Tuning a minibinder against an AHSA1-like protein

Our target is the Activator of Hsp90 ATPase AHSA1-like N-terminal domain-containing protein from Anaeramoeba flamelloides.

Target sequence: MSKWNVGNFHWEEINLNKWAKERLEELITNDDLAFGDFEAGKMMLESVEVSGDAYINVRRGKRIPGWELTIQIKIKGHITGSEESIKKKYSCGLKFRNVAEGEEEHEYIVTHSCDKKFEQVPGFLQKKVVPKVLEQIRILIKEIREK

Starting binder: PEIIVVPSPNGLLLYIETIDAESGRLYVEQVPLPADASDEEIAEVMREFDEFYEEVVEEEEEAAQ

Co-folded model of the target and the binder:
Amino acid sequence: MSKWNVGNFHWEEINLNKWAKERLEELITNDDLAFGDFEAGKMMLESVEVSGDAYINVRRGKRIPGWELTIQIKIKGHITGSEESIKKKYSCGLKFRNVAEGEEEHEYIVTHSCDKKFEQVPGFLQKKVVPKVLEQIRILIKEIREK
Amino acid sequence: PEIIVVPSPNGLLLYIETIDAESGRLYVEQVPLPADASDEEIAEVMREFDEFYEEVVEEEEEAAQ
């Protein structure tokens, strides 16, 4: 209600939350190479959920982008058991926090979860999936900065 | 929860592992720290993990509903 008394460009914020969420979910979903077969099993994307804030502050005609995002990825799949025809289903989670303007990629906080009995799944997540997700995050950040 | 501290090119990498006894799920968090991180700073990260872990478990339980 104060905009009629104050210049709009000095303190306006352009909200990018919906675009950033949808775009990053699209980027991760389209990177099928982050998921697939490993050893005696298969890993598949179940869902991607992005939350937090992305925005552009407009101050005196200058555009200053910002973000603080959380990315939650749910993963499912199966592993062929020691009995050759038996498949054991699993689900696991992967979460990225501290994905924020001013933070370097090595400063992100990464959490993964999986049923303890699937010992080979965490290693595959860390070595194959995490790097691919980081690539998609880098693309989103570049797009935010170019807005 | 168990803690493992590993050197990294950018300082230290703290691995925090816990197992939820009810679900049997293993949770592992990787927290980067400066090379000169103090014991007090590590303890603070541990407190933050406990709060975050409880939130993550609640979110997973709600999503399963």

Every structure and outcome here is a computed prediction, and none has been checked by experiment.

We begin with I19Y/F52Y, on the binder's second strand and its helix, and the modelled interface improves. The starting design has no dependable placement on the target, whereas now Tyr19 rests against target Lys116, and Tyr52 against target Lys95 and Arg97. Aromatic rings can lie along such long, basic side chains, though we cannot separate the two contributions here. This candidate becomes the reference, the best design so far, on which we build.

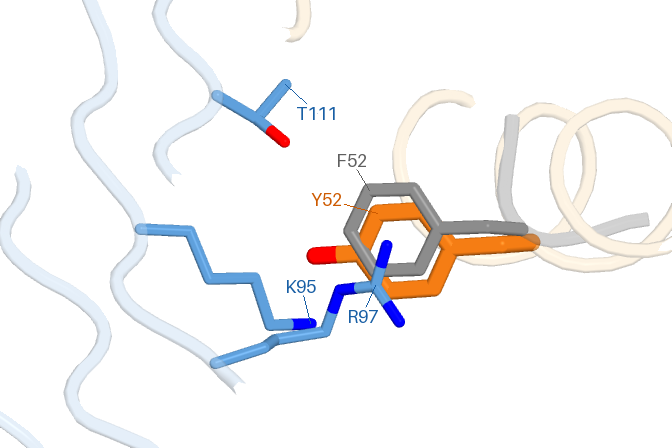
F52Y beside target Lys95, Arg97 and Thr111, with the old side chain gray, the new one orange and target residues blue. In every panel, a dashed line is a polar contact in that particular model; the text goes by what most predictions agree on, which may be fewer bonds.

Next comes R25G/Y27Q, on the third strand. The modelled interface deteriorates sharply. In the reference, Arg25 hydrogen-bonds to target Ser91 and Ser113, and Tyr27 leans on that same Ser113; without them, no reliable pose emerges. Glycine may also loosen the strand. We keep neither mutation.

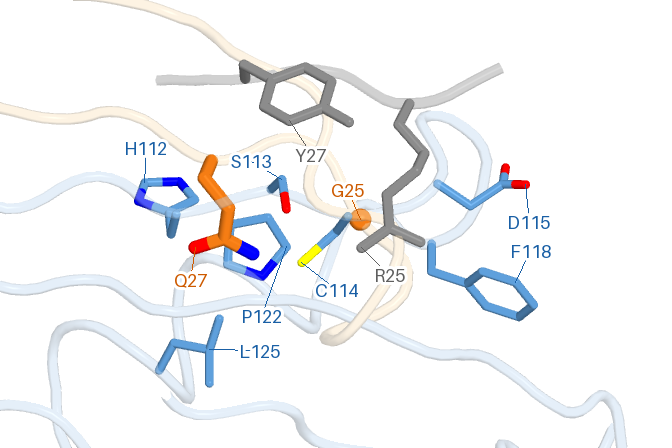
R25G/Y27Q laid onto the earlier pose, near target His112, Ser113, Cys114 and Asp115.

With Y27K alone, the modelled interface deteriorates, and the binder's placement is again uncertain. So Tyr27 matters in itself, probably because its ring covers target Ser113 as a flexible, charged lysine cannot. The tyrosine stays.

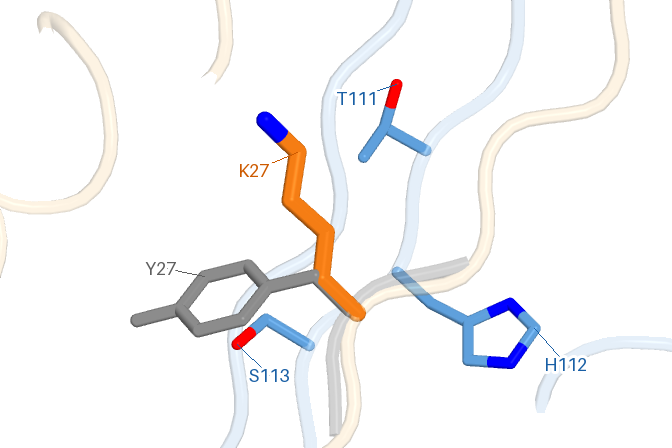
Y27K with target Thr111, His112 and Ser113.

L26M/Y52W leaves the modelled interface about the same. Met26 keeps leucine's backbone hydrogen bond to target Cys114 and adds contact with target Lys116. On the helix, Trp52 lies against target Thr111 instead of Lys95 and Arg97. Another aromatic ring seems acceptable there, but the reference stands.

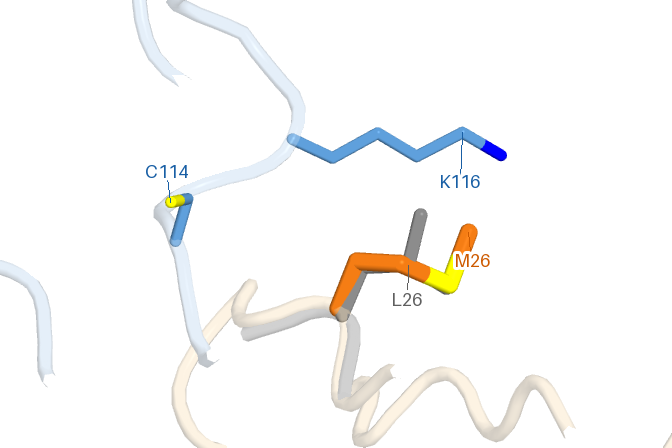
L26M with target Cys114 and Lys116.

Now take N10H/Y19D/R25V/E29W, where the modelled interface deteriorates. Asn10, in a binder loop, had touched target His106, and Glu29, on the third strand, had formed a salt bridge with target Arg97 and a hydrogen bond with target Thr111. Replacing both, along with the Tyr19 ring and the hydrogen-bonding Arg25, leaves no convincing pose. We cannot blame any single mutation, and the set is dropped.

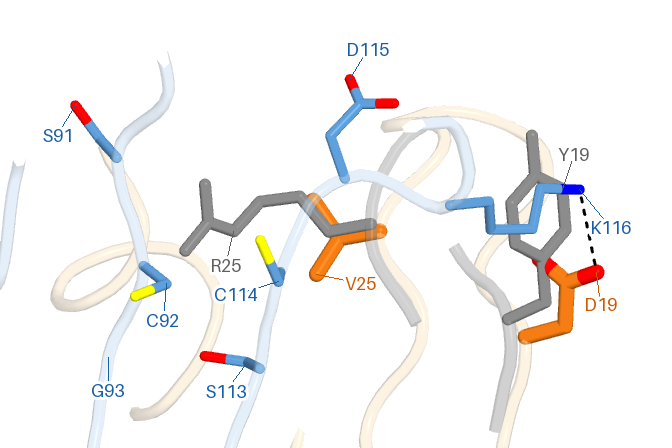
R25V and Y19D near target Ser91, Ser113, Cys114 and Lys116.

When N10H is made by itself, the modelled interface improves. Histidine sits against target His106 just as asparagine did, so the partner is unchanged; perhaps ring against ring fits more closely. The previous candidate's trouble therefore probably lay in its other mutations. His10 joins the reference.

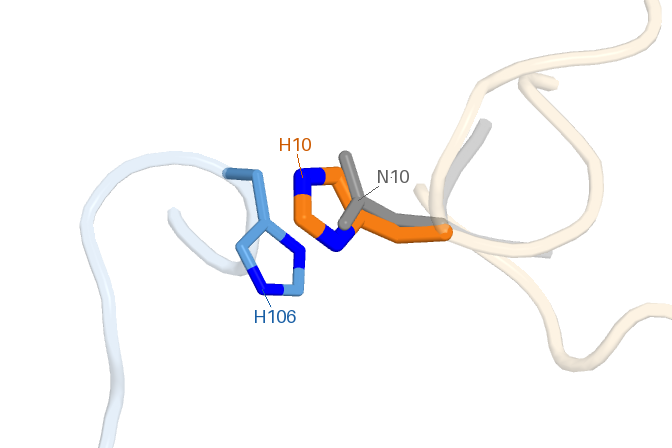
N10H beside target His106.

Under Y19Q/R25F, the modelled interface deteriorates. Gln19 hardly reaches target Lys116. Phe25 spreads over target Ser91 and Ser113 through Asp115, but cannot supply arginine's hydrogen bonds, and binder Glu59 loses its salt bridge to target Lys95. Nonpolar bulk may be a poor trade on this polar patch, although either mutation could be responsible. Both are discarded.

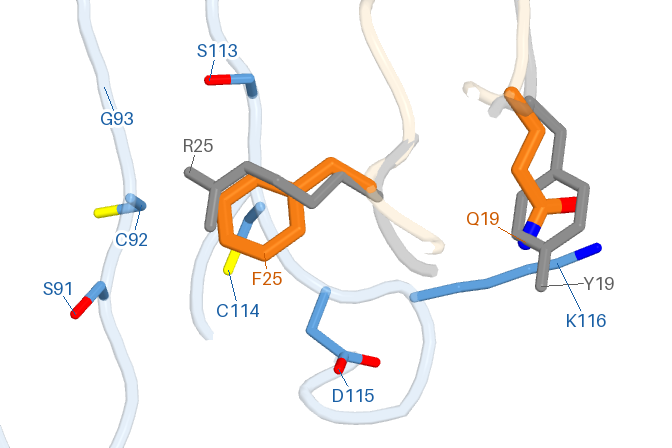
R25F and Y19Q near target Ser91, Ser113, Asp115 and Lys116.

Near the end of the helix, E60Q/A63Y makes little difference to the modelled interface. Gln60 hydrogen-bonds to target Ser113 as glutamate did, so that bond needs no charge. Tyr63 settles against target Lys74, which alanine only grazed, yet the extra contact brings no evident benefit. We keep the reference.

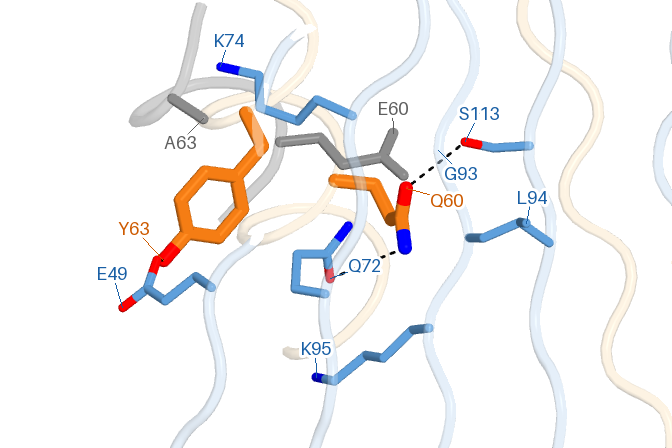
E60Q/A63Y with target residues including Lys74, Lys95 and Ser113.

Back on the third strand we try L26A, and the modelled interface holds steady. The bond to target Cys114 survives, as it runs from backbone to backbone, and binder Glu17 picks up a salt bridge to target Lys116. Leucine, methionine and alanine all serve, suggesting that the main chain does the work here. Leucine remains.

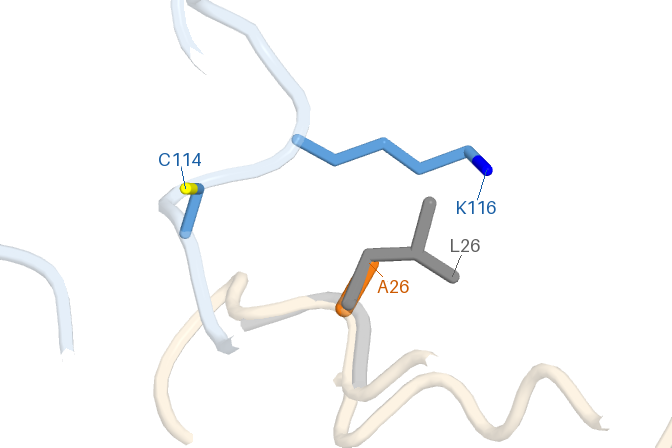
L26A with target Cys114 and Lys116.

Y52F restores the original residue, and the modelled interface is essentially unchanged. The ring still meets target Lys95 and exchanges target Arg97 for Thr111, while binder Glu59 loses its bridge to that lysine. The hydroxyl appears dispensable in this setting, which hints that Tyr19 mattered more in our first candidate. We carry on with Tyr52.

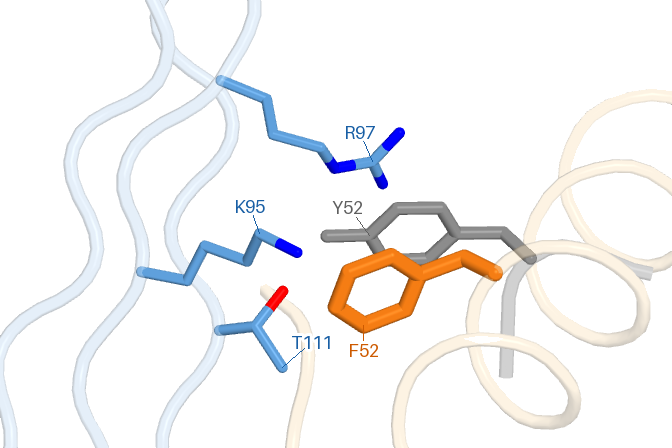
Y52F with target Lys95, Arg97 and Thr111.

The next candidate is T18L/E60D, and the modelled interface improves. The contacts do not explain why: position 18, on the second strand, has no lasting contact with the target before or after, and the shorter Asp60 only brushes target Ser113, where glutamate made a hydrogen bond. An effect on the binder's own fold is possible. Both mutations enter the reference.

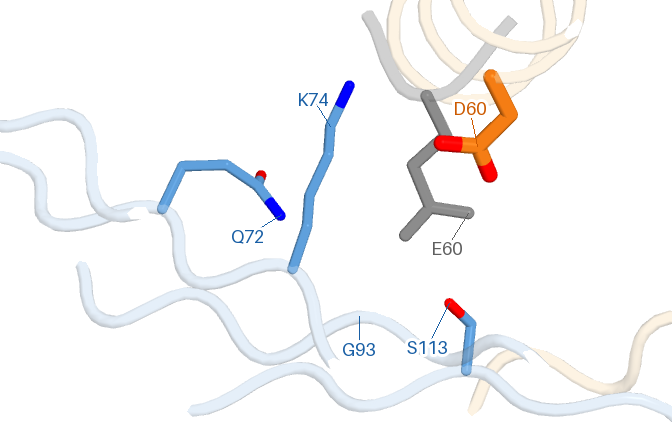
E60D with target Gln72, Lys74, Gly93 and Ser113.

With E29Q, the modelled interface deteriorates. Glutamine still touches target Ile109 and bonds to target Thr111, but the salt bridge to target Arg97 becomes an ordinary hydrogen bond, and binder Tyr52 loses a hydrogen bond to target Lys95. New links from binder Gln30 to target Gln126 and from binder Glu55 to target Lys95 apparently fail to compensate. The charge seems useful in this background, and the reference stays as it is.

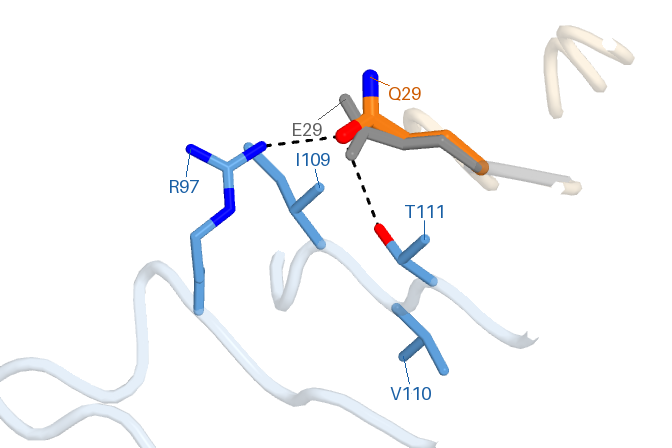
E29Q with target Arg97, Ile109, Val110 and Thr111.

The same mutation returns within A21E/E29Q/V31T/E48F, and the modelled interface improves. Gln29 again hydrogen-bonds to target Arg97 and Thr111, while Thr31 now sits against target Ile109, which valine scarcely reached. Glu21 in a loop and Phe48 on the helix, like the residues they replace, make no consistent target contact. Elsewhere, binder Asp60 bridges to target Lys95 and binder Gln30 bonds to target Gln126, while binder Pro32 leaves target His106 and Tyr52 again loses its bond to target Lys95. Something among the companion mutations evidently offsets the lost charge, though we cannot say which. All four go forward.

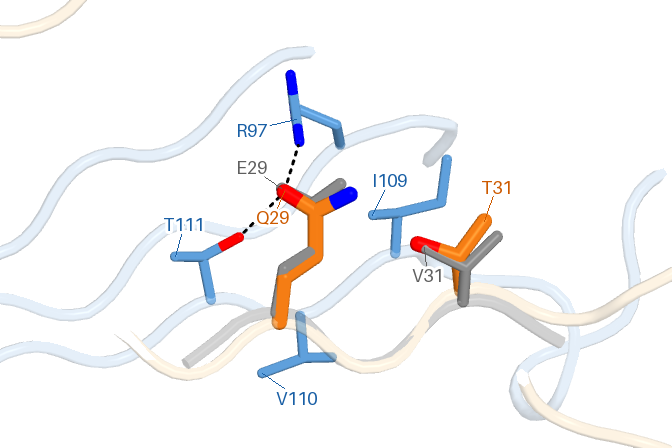
E29Q and V31T with target Arg97, Ile109, Val110 and Thr111.

G24F/Q30F puts two rings on the third strand, and the modelled interface deteriorates badly. Gly24 and Gln30 had made backbone hydrogen bonds to target Lys116 and Val110, respectively, and both bonds disappear. Phe24 only skims the target, while Phe30 lies against target His112 and Gln126. The binder shifts, pulling His10 off target His106 and breaking Arg25's bonds to target Ser91. The added bulk plausibly disrupts the strand pairing, and we keep the reference.

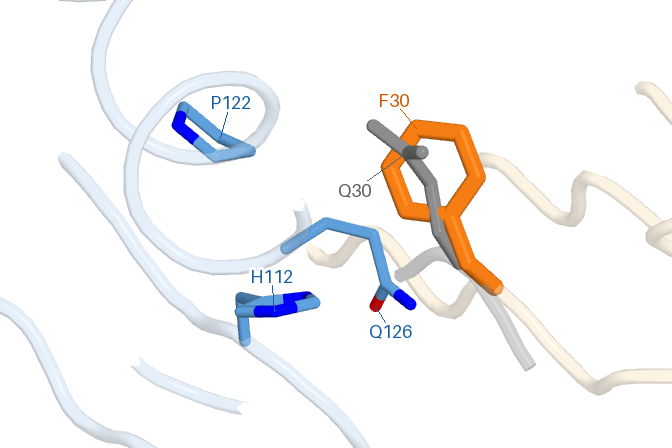
Q30F with target His112, Pro122 and Gln126, the old binder laid onto the new pose.

For Y19F/Q29K/T31I/D60E, the modelled interface deteriorates severely, with no trustworthy pose to inspect. In the reference, Tyr19 meets target Lys116, Thr31 meets target Ile109, and Asp60 pairs with target Lys95. Lys29 would put a positive charge where glutamine bonded to target Arg97, so repulsion is a reasonable suspect, though it is not isolated. None of these is kept.

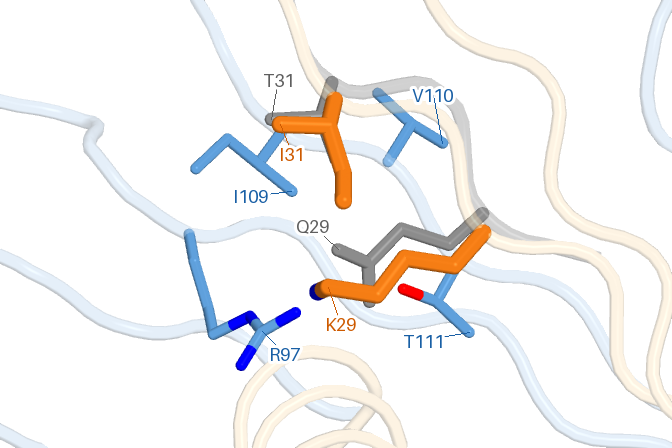
Q29K and T31I laid onto the earlier pose, with target Arg97, Ile109, Val110 and Thr111.

E17K reverses a charge on the second strand, and the modelled interface improves. Neither side chain holds a steady target contact, so the effect looks indirect. On the binder's helix, Phe48 now lies against target Arg97 and Ile109, and Glu51 forms a salt bridge with that arginine. These gains may outweigh the release of target Ser113 by Arg25 and of target Gln126 by Gln30. Lys17 is kept.

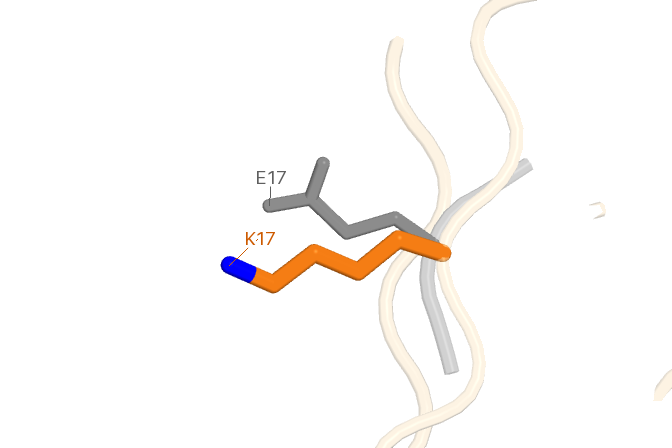
E17K, with no target residue close enough to be drawn.

That candidate is the best overall, with a confidently predicted interface that is far better than the start. It carries N10H/E17K/T18L/I19Y/A21E/E29Q/V31T/E48F/F52Y/E60D.

Final binder: PEIIVVPSPHGLLLYIKLYDEESGRLYVQQTPLPADASDEEIAEVMRFFDEYYEEVVEEDEEAAQ

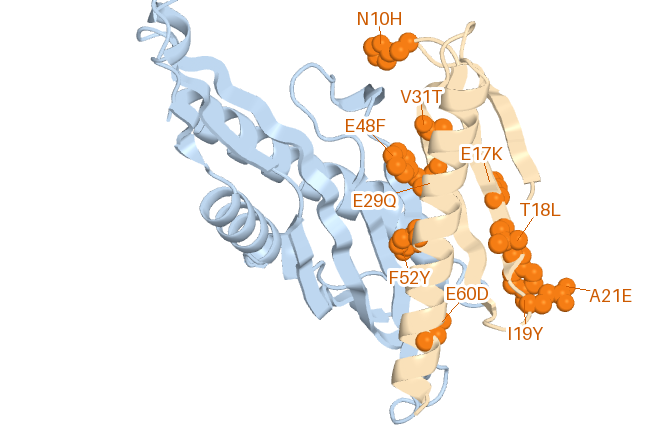
The whole final complex, target pale blue and binder pale orange, with side chains that differ from the start as orange spheres.

So what does this target want? The predictions favor a paired strand, with the backbone of binder Gly24, Leu26, Val28 and Gln30 bonded to target Lys116, Cys114, His112 and Val110. Position 26 tolerates several side chains. Along that strand, they favor a hydrogen-bonding arginine at 25 for target Ser91, tyrosine at 27 for target Ser113, and threonine at 31 for target Ile109. Position 29, facing target Thr111, suits glutamate or, with suitable companions, glutamine. On the flanks, the rings of His10 and Tyr19 meet target His106 and Lys116.

From the helix, the predictions favor aromatic rings at 48 and 52 against the target's Arg97 and Lys95, and acids to meet its positive charges: binder Glu51, Glu55 and Glu59 pair with target Arg97, Lys95 and Lys74, though those acids were never varied. They argue against lysine at 27 and, on the evidence of combined mutations, against replacing Arg25, removing the ring at 19, putting lysine or tryptophan at 29, or crowding the paired strand with rings at 24 and 30.